# Side-chain swaps in an antibody Fv against an IS200-like transposase

The starting design was an antibody Fv lying across the strands and neighbouring loops of its target, a transposase IS200-like domain-containing protein. All structures and binding outcomes here were computed predictions, with nothing measured in an assay.

Target: MKKTKQGYYKNRHASFLLQYHLVLVTKYRKPVLQNKVDEFIKDYTARYLNSNKCNVIEIESNLDHIHILFETPATINLTNLINGLKTVSARMARQRFKNELSQYYLKPYFWSRSYFIVTISERNAQMVKEYIKNQQD

Starting design: VH: QVQLVQSGAEVKKPGSSVKVSCKASGYLFVISEMHWVRQAPGQGLEWIGVIFLLLDDTAYNQKFKGRATITADKSTSTAYMELSSLRSEDTAVYYCARPTYLKYSGPQKGTVWGQGTLVTVSS VL: QIQLTQSPSSLSASVGDRVTITCSASSSVTYIYWYQQKPGKAPKAWIYKTSNLQSGVPSRFSGSGSGTDYTLTISSLQPEDFATYYCQQDTQSTRTFGGGTKVEIK

Here is the predicted structure of the unmutated complex.
Amino acid sequence: MKKTKQGYYKNRHASFLLQYHLVLVTKYRKPVLQNKVDEFIKDYTARYLNSNKCNVIEIESNLDHIHILFETPATINLTNLINGLKTVSARMARQRFKNELSQYYLKPYFWSRSYFIVTISERNAQMVKEYIKNQQD
Amino acid sequence: QVQLVQSGAEVKKPGSSVKVSCKASGYLFVISEMHWVRQAPGQGLEWIGVIFLLLDDTAYNQKFKGRATITADKSTSTAYMELSSLRSEDTAVYYCARPTYLKYSGPQKGTVWGQGTLVTVSS
Amino acid sequence: QIQLTQSPSSLSASVGDRVTITCSASSSVTYIYWYQQKPGKAPKAWIYKTSNLQSGVPSRFSGSGSGTDYTLTISSLQPEDFATYYCQQDTQSTRTFGGGTKVEIK
Repeated sequence: MKKTKQGYYKNRHASFLLQYHLVLVTKYRKPVLQNKVDEFIKDYTARYLNSNKCNVIEIESNLDHIHILFETPATINLTNLINGLKTVSARMARQRFKNELSQYYLKPYFWSRSYFIVTISERNAQMVKEYIKNQQD
Repeated sequence: QVQLVQSGAEVKKPGSSVKVSCKASGYLFVISEMHWVRQAPGQGLEWIGVIFLLLDDTAYNQKFKGRATITADKSTSTAYMELSSLRSEDTAVYYCARPTYLKYSGPQKGTVWGQGTLVTVSS
Repeated sequence: QIQLTQSPSSLSASVGDRVTITCSASSSVTYIYWYQQKPGKAPKAWIYKTSNLQSGVPSRFSGSGSGTDYTLTISSLQPEDFATYYCQQDTQSTRTFGGGTKVEIK
């Protein structure tokens, strides 16, 4: 899947730009996203999304939450994508950083059950207007 | 651009309450957090509390527990801070502030502040 | 609650001086943030996550530190740098600010 010069993706029958802002929160808002745990989670998230044909725009965290901006193919199942990310990242973090996480959790926790996902903000509205204006080129 | 616009100055009597508003624009309000900070005349910054809008969580500085209530209206992108049982020492400029974690909409990282709301508590 | 103690509370310095402001935490913190405030105005974000300059902040500013001891340094003080500087931490679910350091012209 290849991005055009106008900044959107194209396949045989469609042009699309499917951009999302995902927020994950740690269980009980414990500040576990620091140091090596934080580095691991960011790296794994990027690799996971890339291996699922997504493109990562930005990943940033602050102790108890992580913001992930990414682009997807039109055929992606967002629920399955996100649940897979949460399940595997939590399992690997608990295995790799048992000592660090035991300071905060006595049970096998990492992420809050809920997450938030939304299409990218109104600032993309100006970009969309420019692309529409320039379609005749 | 990100903007935080606060309600106007207020003069209050001791024992009453004040509710300061902070209208946000230029970013995705519902996935952010909004902090409230005050500054008494000639004094430093004092954190009051936060609302984390994604999960509707709040946390407060224990100094203000029981007196401060932070709320938000997601449909109007407006946060509120209410302080009850006002005393003269509550005279301060009250700020809303939003941390910025992403570079997506520009080079601003860190915290964006509202213009401040002067609350004067006098008899 | 983690308390932040800034030192000095005020200082007088000449243009061109090297200025160092300290921020000491009552227990270990992960990150310190710095704000600049001029009279009558809201604070401005200055340094985030201990050592990263906010966009538009001159390179004469730097932040460093770890654990409980953090510093903000101005290598060659300029007239526009006269302001009050605050440190802040967010390591727990609550935030705290230092008492501020006022930097004045000598």

Numbering runs sequentially along each chain, following no antibody scheme. Heavy CDR1 and CDR2 covered a largely hydrophobic patch around target V23, V25 and F116. Heavy CDR3 lay over target H67 and L69 and made backbone hydrogen bonds to E58, while the light chain met target Q34, N62 and L63.

Each mutant was built on the best design so far, the reference, and its swaps were kept only if it ranked higher.

## Heavy K to N at position 103 and Y to N at 104

Grafting these swaps onto the starting design loosened its predicted grip. Both original residues had made backbone hydrogen bonds to target E58, and heavy Y104 had also bonded to target Q19 and packed against I57, L69 and I120. The mutant could not be placed reliably, leaving its contacts unknown.

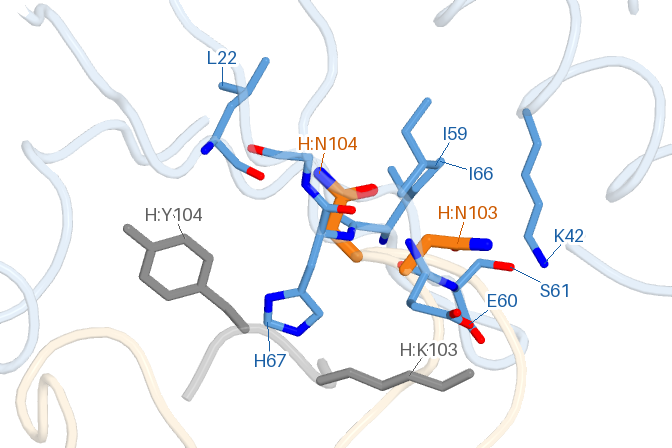
Heavy K103 and Y104 (gray) to N (orange), overlaid on the reference pose near target I59, E60 and H67 (blue). Each close-up shows one of several predicted models, with close polar atoms joined by dashes; only those that persist from model to model count as bonds in the text.

## Heavy L to P at position 54 and L to F at 55

This mutant looked like a large improvement in the prediction and became the reference. Proline kept leucine's contacts with target V23 and F116. Heavy L55 had only grazed the surface, whereas phenylalanine lay against target V25, S114, Y115 and F116. Heavy D57 gained a salt bridge to target R29, though some contacts elsewhere lapsed. The ring probably filled the hydrophobic patch better, but neither swap was tested alone.

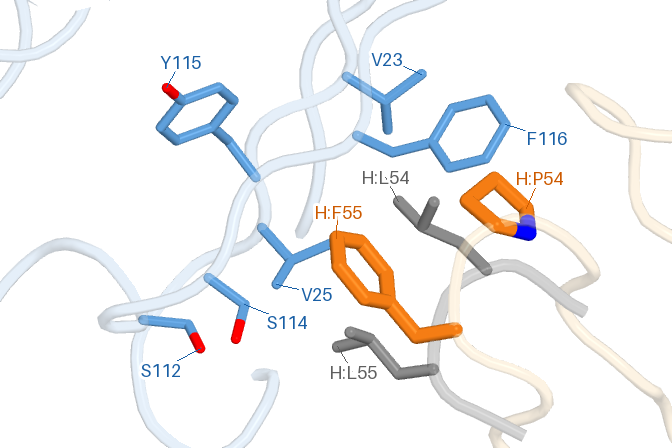
Heavy L54 to P and L55 to F, with target V23, V25, Y115 and F116.

## Heavy I to L at position 31, light T to I at 91

The binder bearing these swaps was predicted to underperform the reference. Heavy L31 kept target H21 and F116 and added V118, while light I91 reached target P31. Heavy Y104 lost target I57, but the contacts offered no clear explanation.

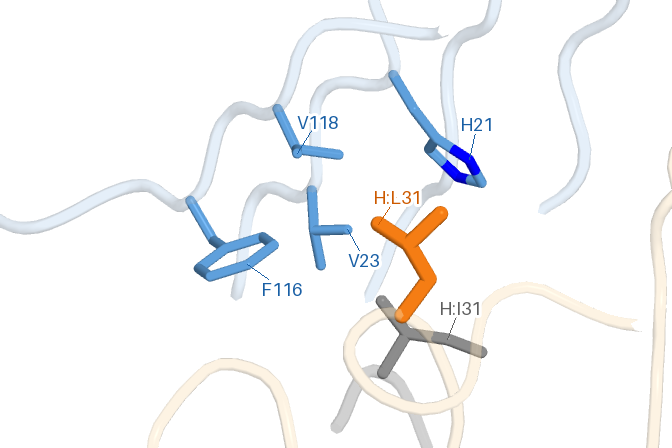
Heavy I31 to L, with target H21, F116 and V118.

## Heavy F to S at position 52 and K to N at 103

With these swaps, predicted affinity decreased. Serine traded the ring's packing against target V23, V25, R29 and H65 for a hydrogen bond to R29. Heavy positions 103 and 104 both lost their backbone bonds to target E58, so either swap could have been costly.

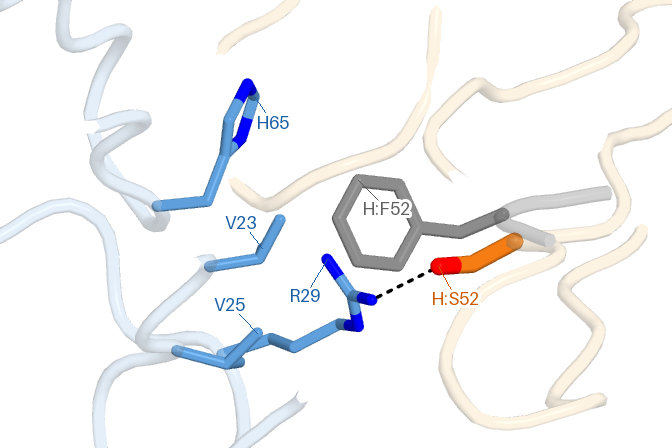
Heavy F52 to S, with target V23, V25, R29 and H65.

## Heavy D to W at position 57, light Y to E at 31

Adding this pair to the reference weakened its modelled grip. Tryptophan replaced the salt bridge to target R29 with packing against V25 and R29. Heavy F52 and P54 both lost target V23, suggesting that the indole crowded them. Light position 31 only brushed target N62, before and after.

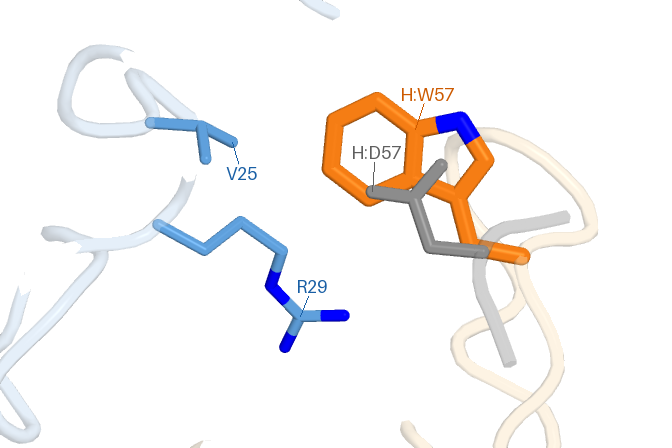
Heavy D57 to W, with target V25 and R29.

## Heavy E to S at position 33 and Y to D at 104

Honestly, this mutant looked like a step backward in the model. Heavy E33 had merely grazed target H65, but Y104 had been extensively packed and hydrogen-bonded, and neither replacement held a steady contact. A short carboxylate was probably a poor match for target I57, L69 and the acidic E58.

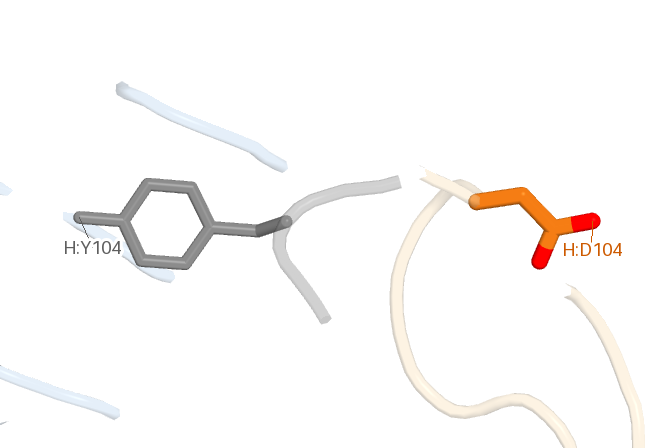
Heavy Y104 to D, with the old binder overlaid on the new pose and no target residue close enough to draw.

## Heavy L to Y at position 102, light Y to K at 31

The Fv carrying these swaps fell short of the reference in predicted binding. Heavy L102 had rested against target E58, E60 and H67; tyrosine, perhaps too bulky, kept only E58, and heavy K103 lost its backbone bond there. Light K31 gained a hydrogen bond to target N62, but light T30 lost its bond to target Q34 and its packing against L63.

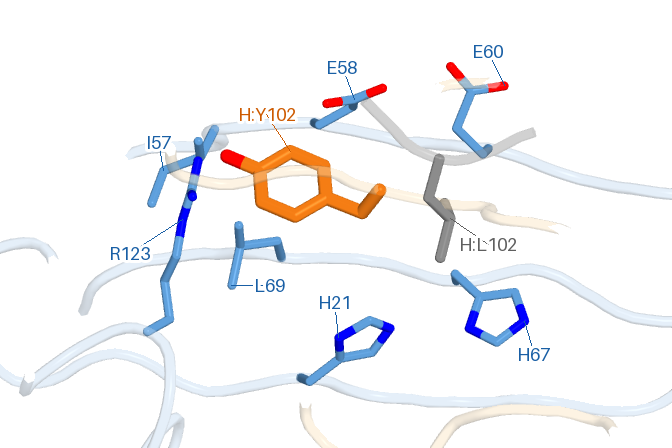
Heavy L102 to Y, with target E58, E60 and H67.

## Heavy P to G at position 107, light Q to G at 92

As a result of these swaps, computed affinity increased, and the mutant became the reference. Heavy position 107 still made no steady contact, while light G92 now skimmed target N62 through H65. Heavy Y101 gained a hydrogen bond to target N62, and heavy K109 regained a salt bridge to target E60. Against that, heavy F52 lost packing and light K49 approached the like-charged target K42. The glycines may have let the loops settle differently.

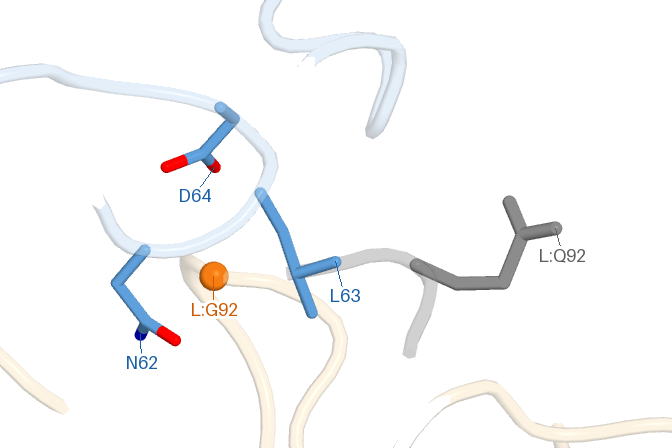
Light Q92 to G near target N62, L63 and D64, with the old binder overlaid on the new pose.

## Heavy V to S at position 30 and I to L at 31

Grafting these onto the reference loosened its predicted hold. Valine had packed against target F116, which serine scarcely reached, and leucine again added target V118. Lost hydrophobic cover or leucine's different branching could have been responsible.

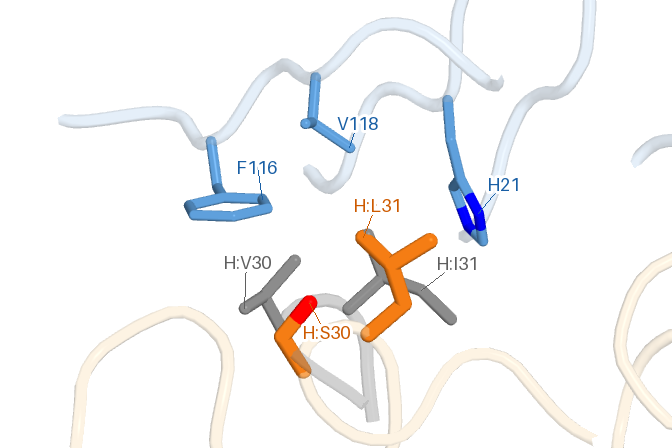
Heavy V30 to S and I31 to L, with target H21, F116 and V118.

## Heavy Y to M at position 104, light K to L at 49

As modelled, this mutant looked like a setback. Methionine kept the backbone bond to target E58 and contact with L69, but lost the tyrosine's bond to Q19 and packing against I57. Light L49 removed the like-charge pairing with target K42, but also a hydrogen bond to the S61 backbone.

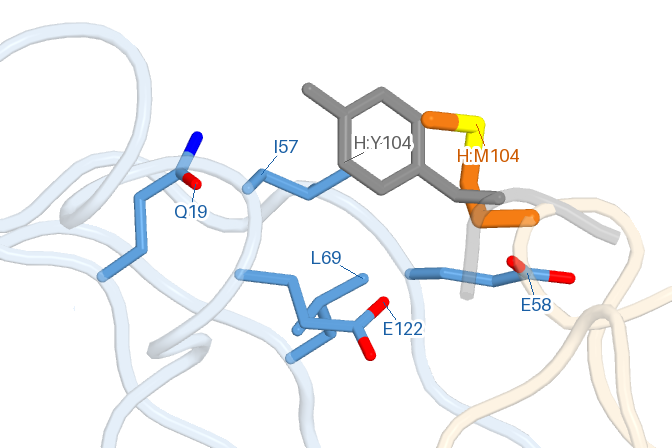
Heavy Y104 to M, with target Q19, I57, E58 and L69.

## Heavy L to H at position 28 and E to K at 33

The binder with this pair underperformed the reference in the prediction. Histidine, like leucine, only skirted target V118 and T119. Lysine lost the hydrogen bond that heavy E33 made to target H65 in this reference, which may have outweighed the packing that heavy F52 recovered.

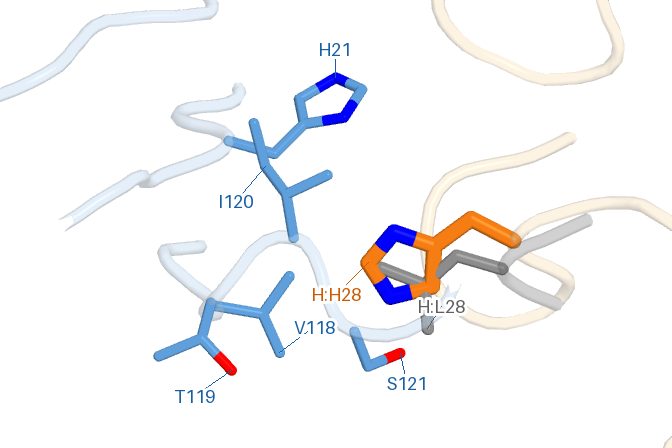
Heavy L28 to H, with target V118, T119 and I120.

## Heavy I to L at position 31 and Y to R at 104

Predicted affinity fell with these swaps, and the pose shifted. Leucine once more reached target V118. Arginine gave up the tyrosine's contacts for a backbone bond to target K42, and heavy L102 came off target E58 and E60. A flexible, charged side chain apparently could not stand in for the ring.

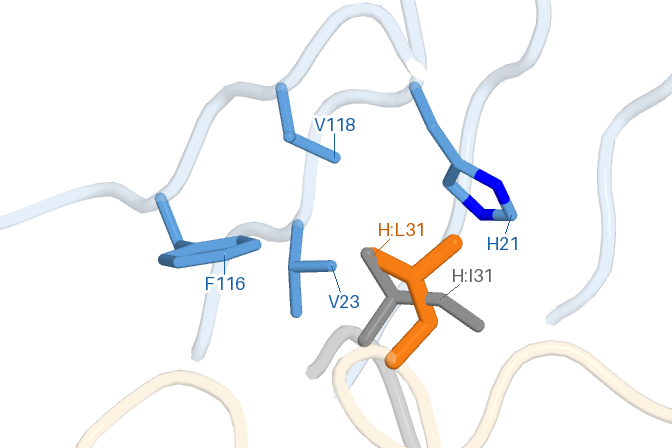
Heavy I31 to L, with target H21, V23, F116 and V118.

## Heavy I to V at position 31 and L to V at 102

Introducing both valines tightened the modelled grip, making this mutant the reference. Heavy V31 retained target H21 and F116. Heavy V102 kept target E58, E60 and H67 and exchanged I59 for L69. Heavy P54 and Y104 gained packing against target V23 and Q19, respectively. Smaller side chains may have helped the loops seat, though their contributions were not separated.

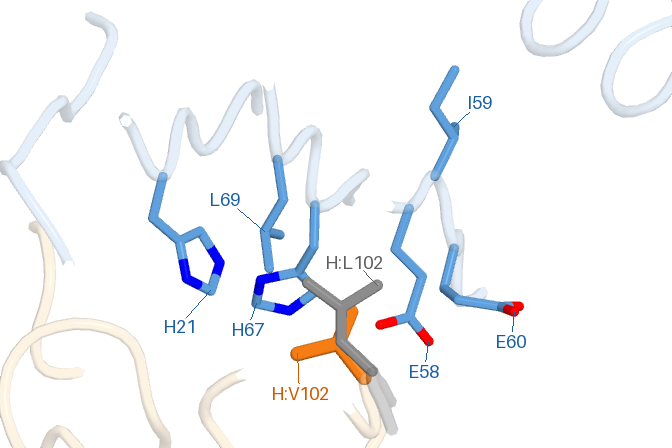
Heavy L102 to V, with target E58, E60, H67 and L69.

## Heavy D to T at position 57, light G to A at 92

Honestly, the prediction looked like a wash, and the reference stayed. Threonine lost the salt bridge to target R29, and alanine, like glycine, made only glancing contacts. Light Y33 bonded to target N62 and light D90 packed against target L63. Either these gains compensated or the bridge mattered little.

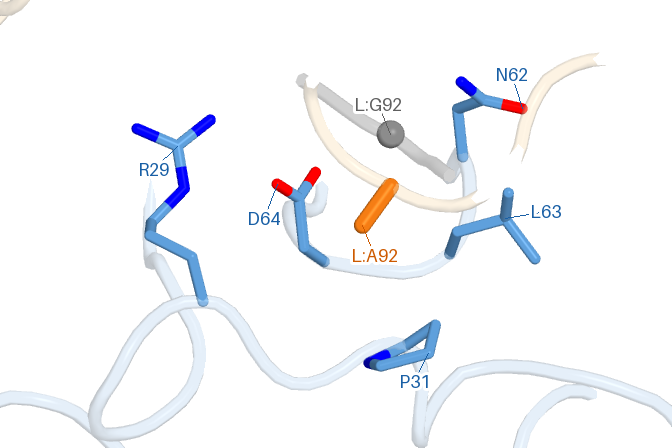
Light G92 to A, with target R29, P31, L63 and D64.

## Heavy P to W at position 54 and K to G at 109

The binder bearing these swaps trailed the reference in computed binding. Tryptophan kept target V23 and F116 and added H65 and H67, while glycine gave up the salt bridge to target E60. The cost may have come from the missing charge or the added bulk.

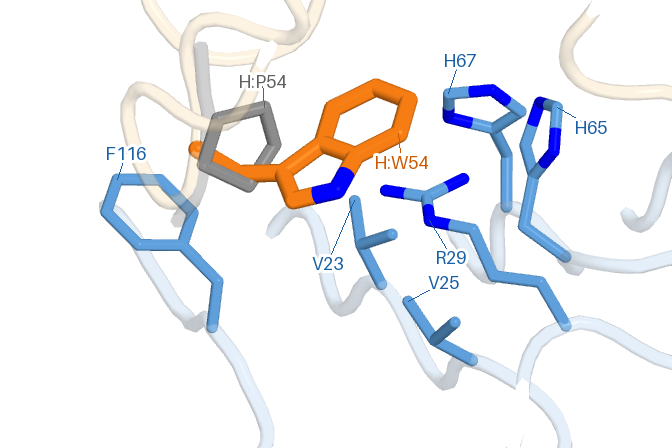
Heavy P54 to W, with target V23, H65, H67 and F116.

## Heavy V to L at position 31 and F to I at 55

As a result of this pair, predicted affinity dropped sharply. Leucine added target V118, but isoleucine held only target V25, losing S114, Y115 and F116. The pose shifted, with heavy Y101 leaving target H65 and H67 and heavy V102 leaving target E58. The ring had plausibly helped hold the whole Fv in register.

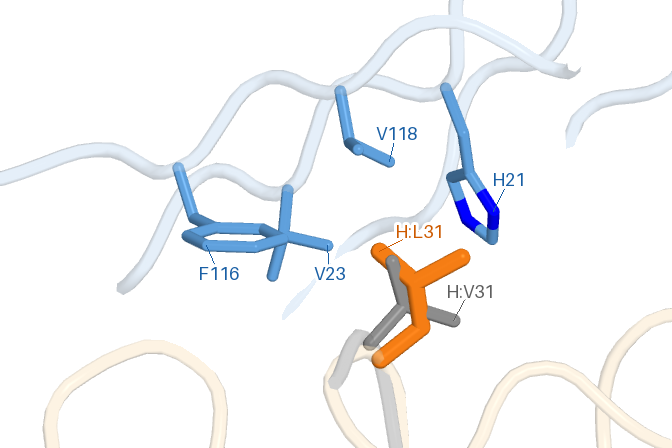
Heavy V31 to L, with target H21, F116 and V118.

## The resulting design and what the target wants

The best design was the mutant with heavy V31 and V102, which also carried heavy P54, F55 and G107 and light G92. It ranked far above the start, with a confidently predicted interface.

Final design: VH: QVQLVQSGAEVKKPGSSVKVSCKASGYLFVVSEMHWVRQAPGQGLEWIGVIFLPFDDTAYNQKFKGRATITADKSTSTAYMELSSLRSEDTAVYYCARPTYVKYSGGQKGTVWGQGTLVTVSS VL: QIQLTQSPSSLSASVGDRVTITCSASSSVTYIYWYQQKPGKAPKAWIYKTSNLQSGVPSRFSGSGSGTDYTLTISSLQPEDFATYYCQQDTGSTRTFGGGTKVEIK

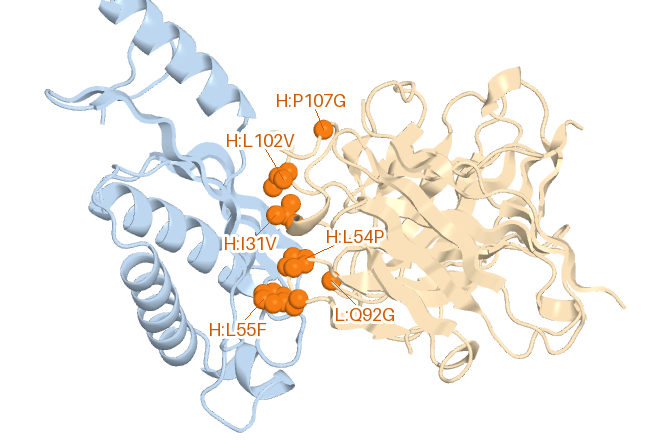
The final complex, with the target pale blue, the binder pale orange and side chains differing from the start as orange spheres.

The predictions favored hydrophobic cover over target V23, V25 and F116: compact side chains at heavy 30, 31 and 54, and aromatic rings at heavy 52 and 55. In heavy CDR3 they favored tyrosine at 101 against target N62, H65 and H67, a small branched residue at 102, and backbone bonds from 103 and 104 to target E58. Tyrosine at heavy 104 supplied both packing and a hydrogen bond to target Q19.

Around that core, heavy K109 paired with target E60, and light T30 and D90 bonded to target Q34 and N62. Glycines suited heavy 107 and light 92, while the salt bridge from heavy D57 seemed negotiable.

The predictions disfavored replacing heavy Y104 or F55, leucine at heavy 31, and large aromatics at heavy 54, 57 or 102, even when contacts were added. Because the swaps came in pairs, each single-position preference remains an inference.